Side-chain swaps in a minibinder against a Roadblock/LAMTOR2 domain protein

The surface covered by this 77-residue minibinder spanned helices and strands of its target, a Roadblock/LAMTOR2 domain-containing protein from Agaricomycetes. One largely hydrophobic patch lay under the binder's helix, an exposed strand edge paired with the binder's fourth strand, and a neighbouring target helix rested against the binder's sheet and loops.

Target sequence: MTTLASTSSGPSTSTTTPSTDGHATMPAELEQTLSMLSAHRSVLGYILLSRGEQVSIIRHSGVVFEGDQGKKYAAVIRGIVDSVQAGLEEVSGEENEGDSIRFMRIRTKRHELMISPDHRYLLAVLHDPAT

Starting binder sequence: QSLRKILENIMYFIKTGKPWAKYGEEPLFVRKDKLGKDISIPLRFFRSDEPGVVGVILELTDKGKKTIYDVYVYLNN

Backbone model:
Amino acid sequence: MTTLASTSSGPSTSTTTPSTDGHATMPAELEQTLSMLSAHRSVLGYILLSRGEQVSIIRHSGVVFEGDQGKKYAAVIRGIVDSVQAGLEEVSGEENEGDSIRFMRIRTKRHELMISPDHRYLLAVLHDPAT
Amino acid sequence: QSLRKILENIMYFIKTGKPWAKYGEEPLFVRKDKLGKDISIPLRFFRSDEPGVVGVILELTDKGKKTIYDVYVYLNN
Repeated sequence: MTTLASTSSGPSTSTTTPSTDGHATMPAELEQTLSMLSAHRSVLGYILLSRGEQVSIIRHSGVVFEGDQGKKYAAVIRGIVDSVQAGLEEVSGEENEGDSIRFMRIRTKRHELMISPDHRYLLAVLHDPAT
Repeated sequence: QSLRKILENIMYFIKTGKPWAKYGEEPLFVRKDKLGKDISIPLRFFRSDEPGVVGVILELTDKGKKTIYDVYVYLNN
């Protein structure tokens, strides 16, 4: 147990190799909160994205976000956020006041998609509001 | 940092069950965008009854299939 925990943590073996600087830069607070989020009764899944030139999936949970479907959701969610942001900027003109997204809620037929974006990252959570 | 804020927003809405804002009656403007070749996302923007919140009706078309979503956008100051 102790040996496996030390080894399977993989910081000593993977720190330089994976280029997954995400784990090295990902605070323990983030890991704990994602675990709590995915354990929450009303959460069906989440997807954490990096907003570089191409969107990439950093983490995901729930069958809804697995595989090719998850990749499609990532692209569509990023596109919706970008389009909404562009629309807000168009309405504001050059002022930029109140023109950035703090949080988005998308009502689907049976669920709610909650999106919390910032400059570098985007977290989308599929949530069942009835529970 | 910004990741912390992201998580706080999500946890706030899950814990409080914050109700949806109400849309205004008239759209402010309409915007049409496409995602790649097969997906379009026309957006209609509305005022809402909650300060700092914008209502959006998103009509997602994917290979001819249309789905309409109600979207609520909470703005930064």

All structures and effects described here were predicted by a model, and none has been checked by experiment. Each candidate was made from the best design so far, called the parent, and compared with it.

1. Lys18Asp + Tyr69Gln reduced predicted binding relative to the starting design. Binder loop position 18 kept its hydrogen bond to target Arg105, which ran through the backbone. On the fourth strand, Tyr69 had packed against target Ile106 and Thr108, whereas glutamine reached only Ile106. The salt bridge from binder Asp62 to target Lys72 also disappeared. Either swap could have been responsible, and neither was kept.

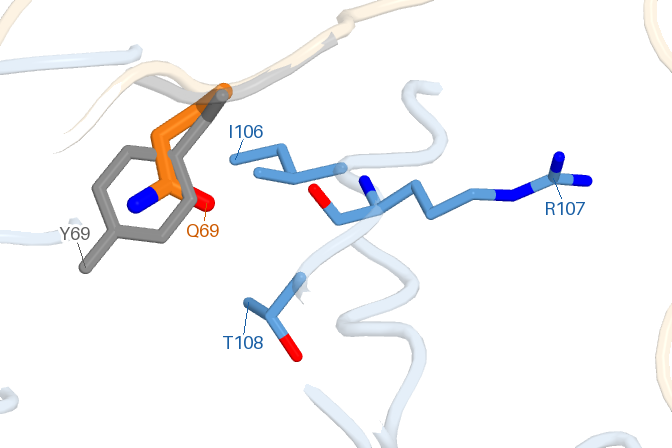
Tyr69Gln beside target Ile106, Arg107 and Thr108, with the old side chain in gray, the new one in orange and target residues in blue. In every panel, a dashed line is a polar contact in that particular model; the description keeps to bonds found in a majority of the models.

2. With Leu3His + Val71Trp, predicted binding was greatly reduced, and the parent stayed. Leu3 in the binder's helix had rested on target Leu30 and Tyr121, and Val71 in the fourth strand on target Ile106. The candidate could not be placed reliably, so its contacts were unknown. Plausibly, histidine was too polar for its hydrophobic surroundings, or tryptophan too bulky for a space that held valine.

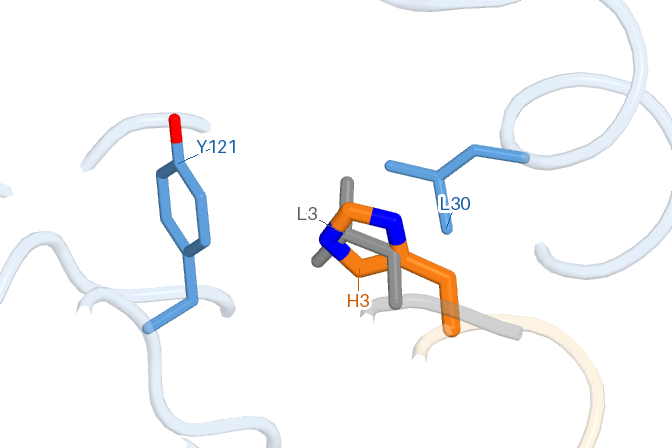
Leu3His with target Leu30 and Tyr121.

3. Leu35Tyr + Asp62Gln lowered predicted binding and was set aside. Leu35, in a binder loop, had lain against Val76 and Gly79 of the target helix, but tyrosine only grazed target Ala75. On the third strand, neutral glutamine gave up the salt bridge to target Lys72 and found no lasting replacement. Both the lost packing and the lost charge pair may have mattered.

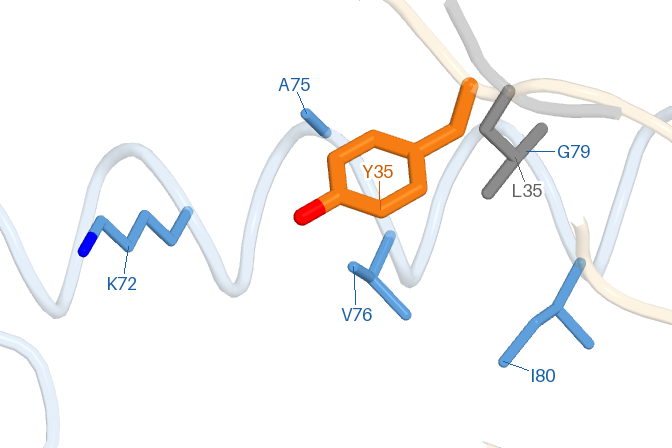
Leu35Tyr with target Lys72, Ala75, Val76, Gly79 and Ile80.

4. Ile14Glu + Trp20Phe left predicted binding essentially unchanged. Binder helix position 14 traded target His40 and Met114 for His127. Loop residue Trp20 had covered target Arg105, Ile106, Arg107 and Glu112, while phenylalanine made no consistent contact, and the backbone bonds from binder Lys18 and Pro19 to Arg105 were lost. New packing of binder Met11 on target His40 and binder Tyr72 on Arg105 may have compensated, though the contacts did not fully explain such tolerance. The parent was retained.

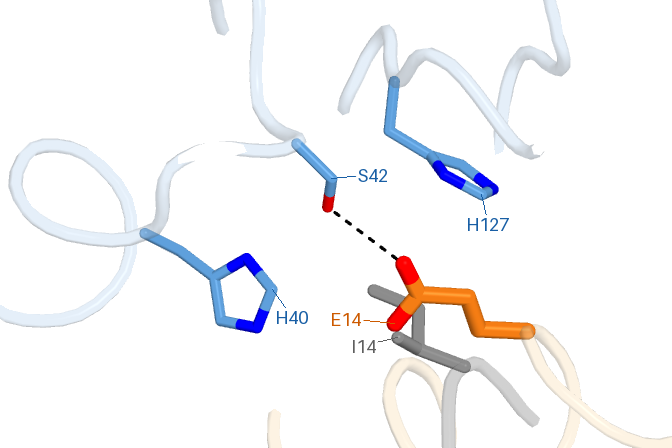
Ile14Glu with target His40, Ser42 and His127, the old binder superimposed on the new pose.

5. After Leu7Met + Pro19Leu, predicted binding was about the same, and neither swap was adopted. In the binder's helix, flexible methionine preserved leucine's contacts with target Leu30, Thr33 and Leu123 and added Leu34. Loop position 19 still bonded to target Arg105 through its backbone, and binder Val54 picked up target Leu88. Extra contacts alone did not make a better design.

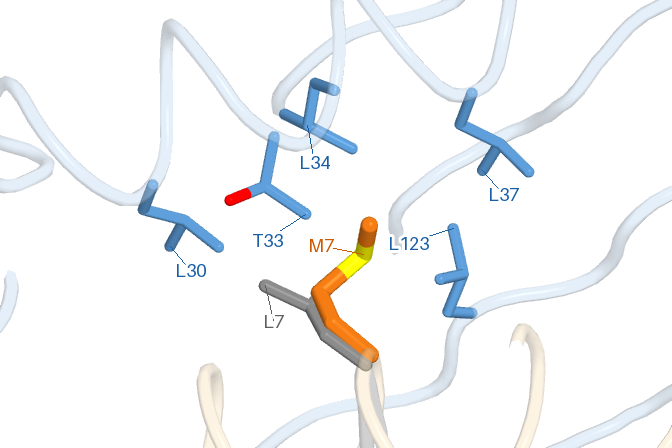
Leu7Met among target Leu30, Thr33, Leu34, Leu37 and Leu123.

6. Met11Leu + Asp33Thr made no appreciable difference to predicted binding. Binder helix position 11 stayed peripheral, brushing target Leu37 before and both Thr33 and Leu37 afterwards. At loop position 33, threonine packed against target Ser83 and hydrogen-bonded to it just as aspartate had, suggesting that a small polar group sufficed without a charge. The starting design remained the parent.

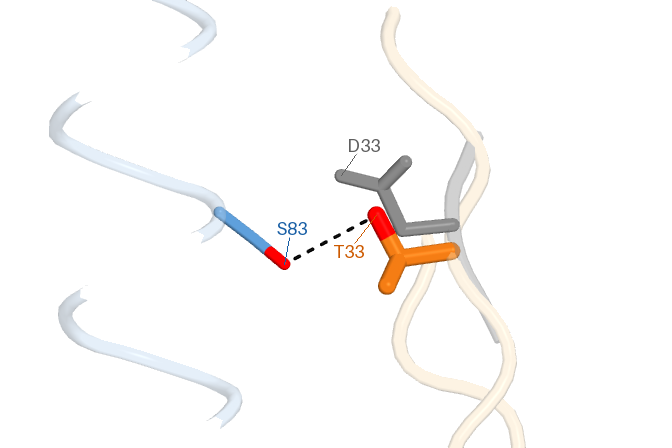
Asp33Thr next to target Ser83.

7. Leu7Phe + Asp70Pro improved predicted binding. In the binder's helix, phenylalanine kept target Thr33 and met Leu37 in place of Leu30 and Leu123. On the fourth strand, proline exchanged a salt bridge with target Arg107 for packing, while the backbone hydrogen bond survived, as is possible when proline's carbonyl is the acceptor. Binder Arg31 gained a bond to the backbone of target Ser83, and binder Trp20 left target Ile106. A larger hydrophobic side chain or a stiffer strand could have explained the gain. Both swaps entered the new parent.

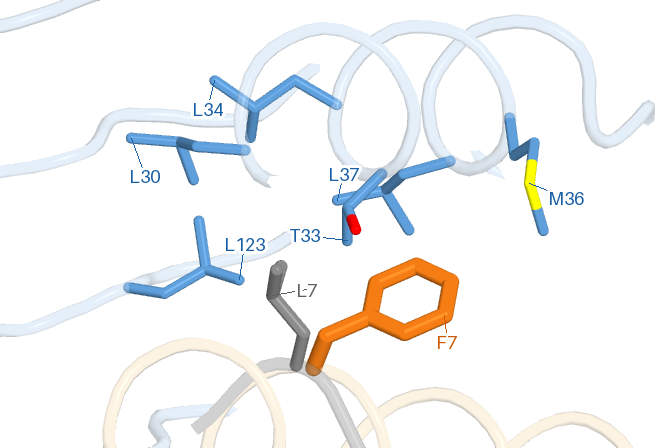
Leu7Phe with target Leu30, Thr33, Leu34, Met36, Leu37 and Leu123.

8. For Phe13Leu + Leu43Ile, predicted binding was reduced. Leucine at binder helix position 13 retained target Phe103 and Arg105 and added Met114, but nearby binder Ile10 lost Phe103. On the second strand, isoleucine held target Ser83 and lost Val84, while binder Ile41 came away from target Ile80. Despite new contacts elsewhere, these modest changes of shape may have loosened the hydrophobic packing. The pair was dropped.

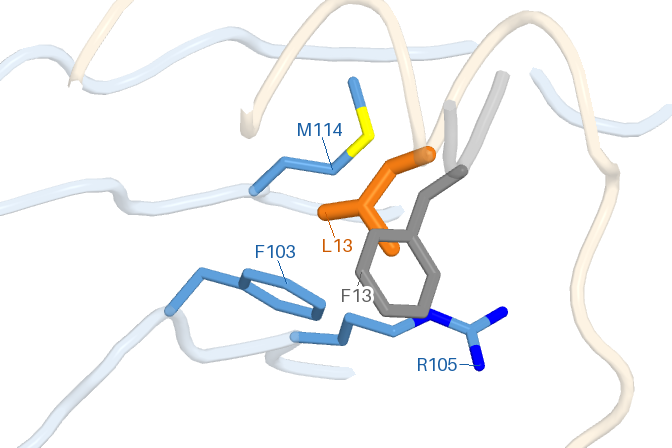
Phe13Leu with target Phe103, Arg105 and Met114.

9. Arg4Lys + Tyr69Gln brought a large reduction in predicted binding and was discarded. Although still positive, lysine in the binder's helix did not maintain arginine's salt bridge with target Glu29. Glutamine only skimmed target Ile106, Arg107 and Thr108, and binder Arg31 lost its bond to target Ser83. The drop exceeded that of candidate 1, which shared Tyr69Gln. This hinted at a role for Arg4, although the parents and accompanying swaps differed.

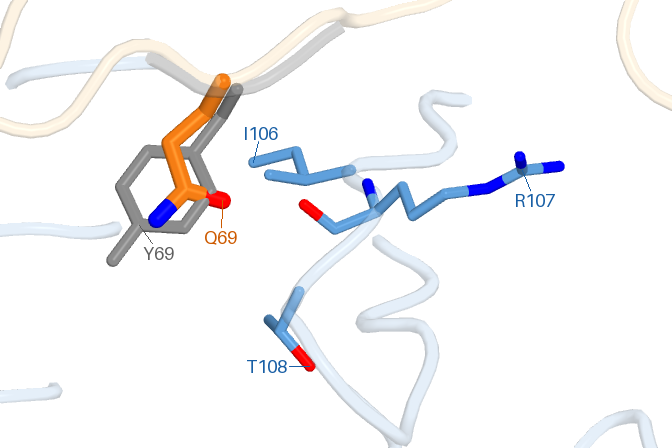
Tyr69Gln with target Ile106, Arg107 and Thr108.

10. With Ser48Thr + Tyr72Asp, predicted binding improved, and this candidate became the parent. Binder loop position 48 had no stable target contact in either form. On the fourth strand, aspartate kept the backbone pairing with target Arg105 and added a salt bridge to it, the likeliest source of the gain, though the swap was not tried alone. Binder Trp20 also gained target Ile106 and a hydrogen bond to Glu112, while some contacts lapsed, including a hydrogen bond from binder Tyr74 to Arg105.

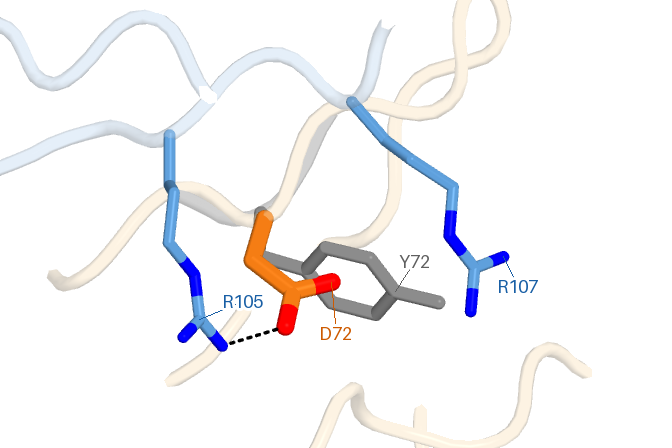
Tyr72Asp beside target Arg105 and Arg107.

11. Leu43Tyr + Tyr69Ser left predicted binding roughly unchanged, so the parent stood. Tyrosine on the binder's second strand kept target Ser83 and Val84 and extended to Ile80. Serine at position 69 replaced packing on target Ile106 and Thr108 with glancing contact at Ile106 and Arg107. A gain may have offset a loss, or neither swap may have mattered much in this parent.

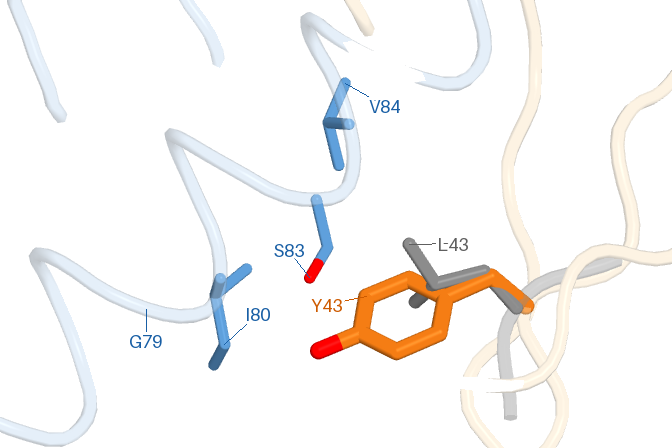
Leu43Tyr with target Gly79, Ile80, Ser83 and Val84.

12. Val30Glu + Gly36Ser gave improved predicted binding, and both swaps were carried forward. Neither position, in the binder's first strand and the following loop respectively, engaged the target steadily before or after. Nearby, binder Arg31 gained packing on target Gly87 and binder Ile41 regained target Ile80, while binder Asn9 lost its hydrogen bond to target Ser116 and binder Asp33 its packing on target Ser83. The contacts offered no clear explanation, though an indirect effect on loop shape was possible.

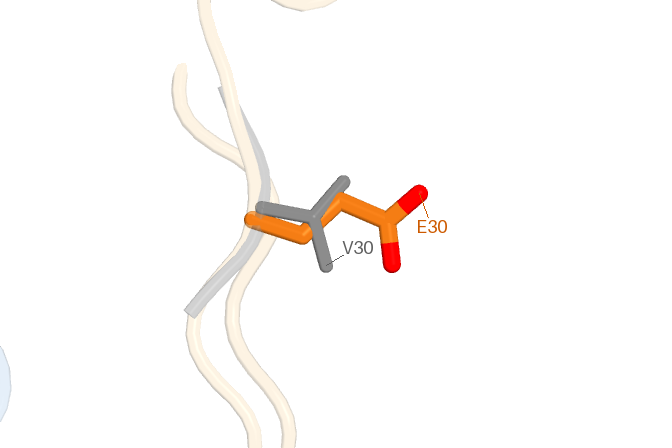
Val30Glu, with no target residue near enough to be drawn.

13. Asn9Thr + Phe29Leu had little effect on predicted binding and was not kept. In the binder's helix, threonine replaced a hydrogen bond to the backbone of target Arg102 with packing on Phe103 and Ser116. On the first strand, leucine covered target Gly87, Glu90 and Val91 just as phenylalanine had, suggesting that this patch did not require an aromatic ring.

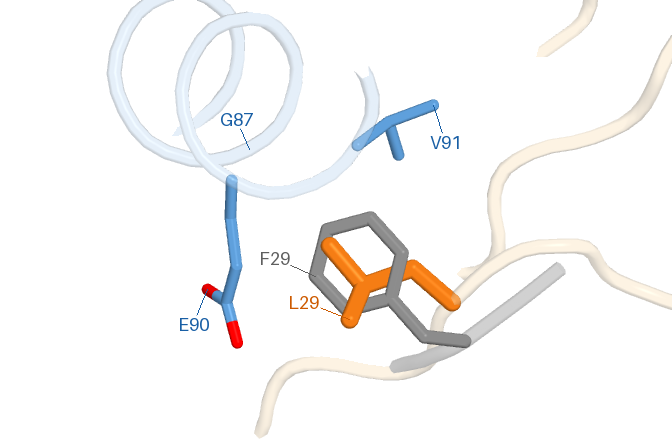
Phe29Leu with target Gly87, Glu90 and Val91.

14. Following Leu3Ile + Val73Asp, predicted binding fell sharply, and the candidate was rejected. In the parent, binder Leu3 touched target Leu48 and Tyr121, and Val73 on the fourth strand sat against target Val84 and Ile101. No trustworthy arrangement emerged for the new complex. Burying a carboxylate among hydrocarbon side chains is costly, which made aspartate the stronger suspect, but isoleucine's different branching could also have contributed.

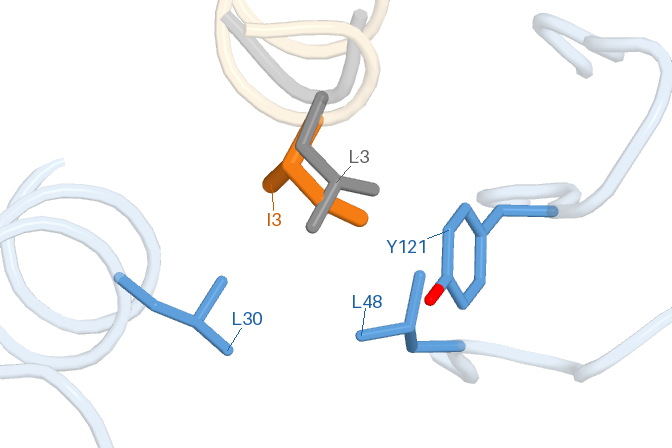
Leu3Ile with target Leu30, Leu48 and Tyr121.

15. Trp20His + Leu43Tyr reduced predicted binding, leaving the parent in place. The smaller histidine in the binder's loop kept target Arg105 and Arg107 but lost Ile106 and Glu112, including the hydrogen bond to the latter. Tyr43 touched target Ser83 and Val84 as leucine had, while binder Ile41 lost target Ile80. Since Leu43Tyr had appeared in a neutral pair, suspicion leaned toward histidine. Ring size alone was an unlikely reason, however, because phenylalanine had been tolerated at position 20 in candidate 4.

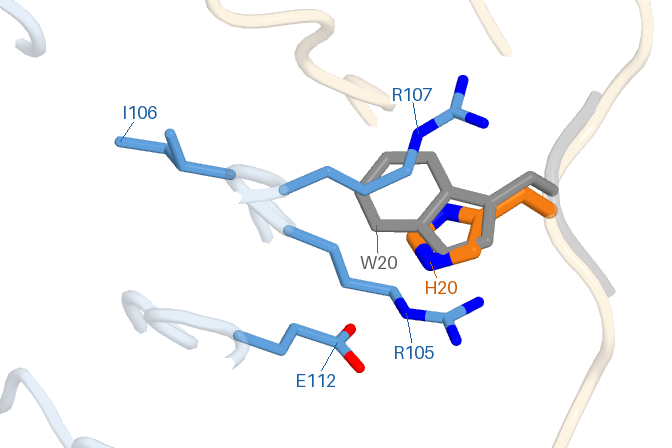
Trp20His with target Arg105, Ile106, Arg107 and Glu112.

16. With Leu35Tyr + Tyr74Phe, predicted binding was reduced, and neither swap was retained. Tyrosine in the binder's loop left target Val76 but packed on Gly79 and Ile80 and hydrogen-bonded to Ser83 and the Gly79 backbone. On the fourth strand, phenylalanine preserved the backbone pairing with target Arg102 and Phe103 and added packing on Arg105. These seemingly favorable contacts did not account for the result. Both candidates carrying Leu35Tyr fared worse, so leucine may have fitted this site better.

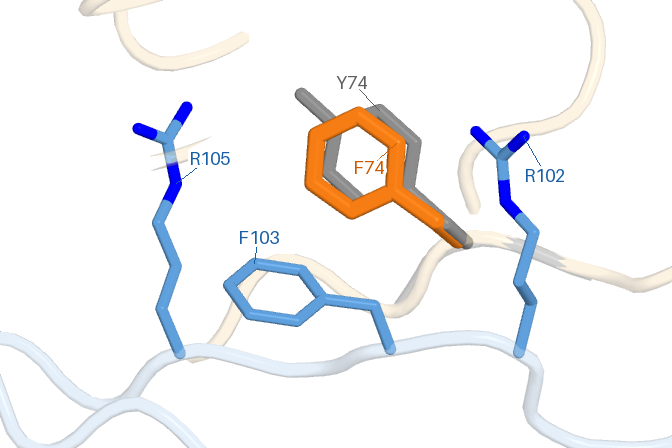
Tyr74Phe with target Arg102, Phe103 and Arg105.

The best design overall was candidate 12, which combined Leu7Phe + Val30Glu + Gly36Ser + Ser48Thr + Asp70Pro + Tyr72Asp. Its predicted binding was greatly improved over the start, and its interface was modelled with confidence.

Final binder sequence: QSLRKIFENIMYFIKTGKPWAKYGEEPLFERKDKLSKDISIPLRFFRTDEPGVVGVILELTDKGKKTIYPVDVYLNN

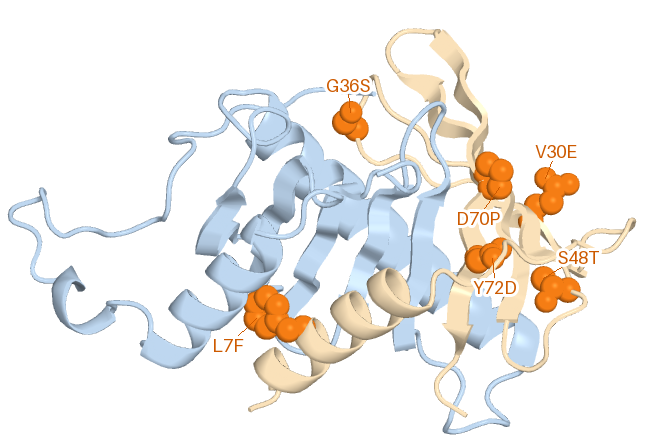
The whole final complex, with the target in pale blue, the binder in pale orange and side chains that differ from the start as orange spheres.

Along the target's strand edge, from Ser100 to Arg107, the predictions favored backbone pairing through binder positions 70, 72, 74 and 76. The preferred design placed proline at 70 against target Arg107 and aspartate at 72 beside target Arg105. Between the paired positions, compact hydrophobic valines at 71 and 73 faced target Met104, Ile106, Val84 and Ile101. Binder Trp20, Tyr69 and Tyr74 supplied aromatic cover, although the first two could be replaced in some combinations.

For the binder's helix, the predictions favored leucine at 3, isoleucines at 6 and 10, and phenylalanines at 7 and 13, with Phe7 finally lying against target Leu30, Thr33, Leu34 and Leu123. Over the target helix, they favored hydrophobic side chains at binder positions 29, 35, 41, 43 and 45, and a small hydrogen-bonding residue at 33. Salt bridges bordered these patches, joining binder Arg4, Arg31 and Asp62 to target Glu29, Glu90 and Lys72, respectively.

The predictions argued most strongly against pairs that replaced binder Leu3 while putting bulk at 71 or charge at 73, and against lysine at 4 with glutamine at 69. Tyrosine at 35 and glutamine at 69 accompanied a loss whenever they appeared. Because every swap was made alongside another, these preferences are firmer for the combinations than for any single residue.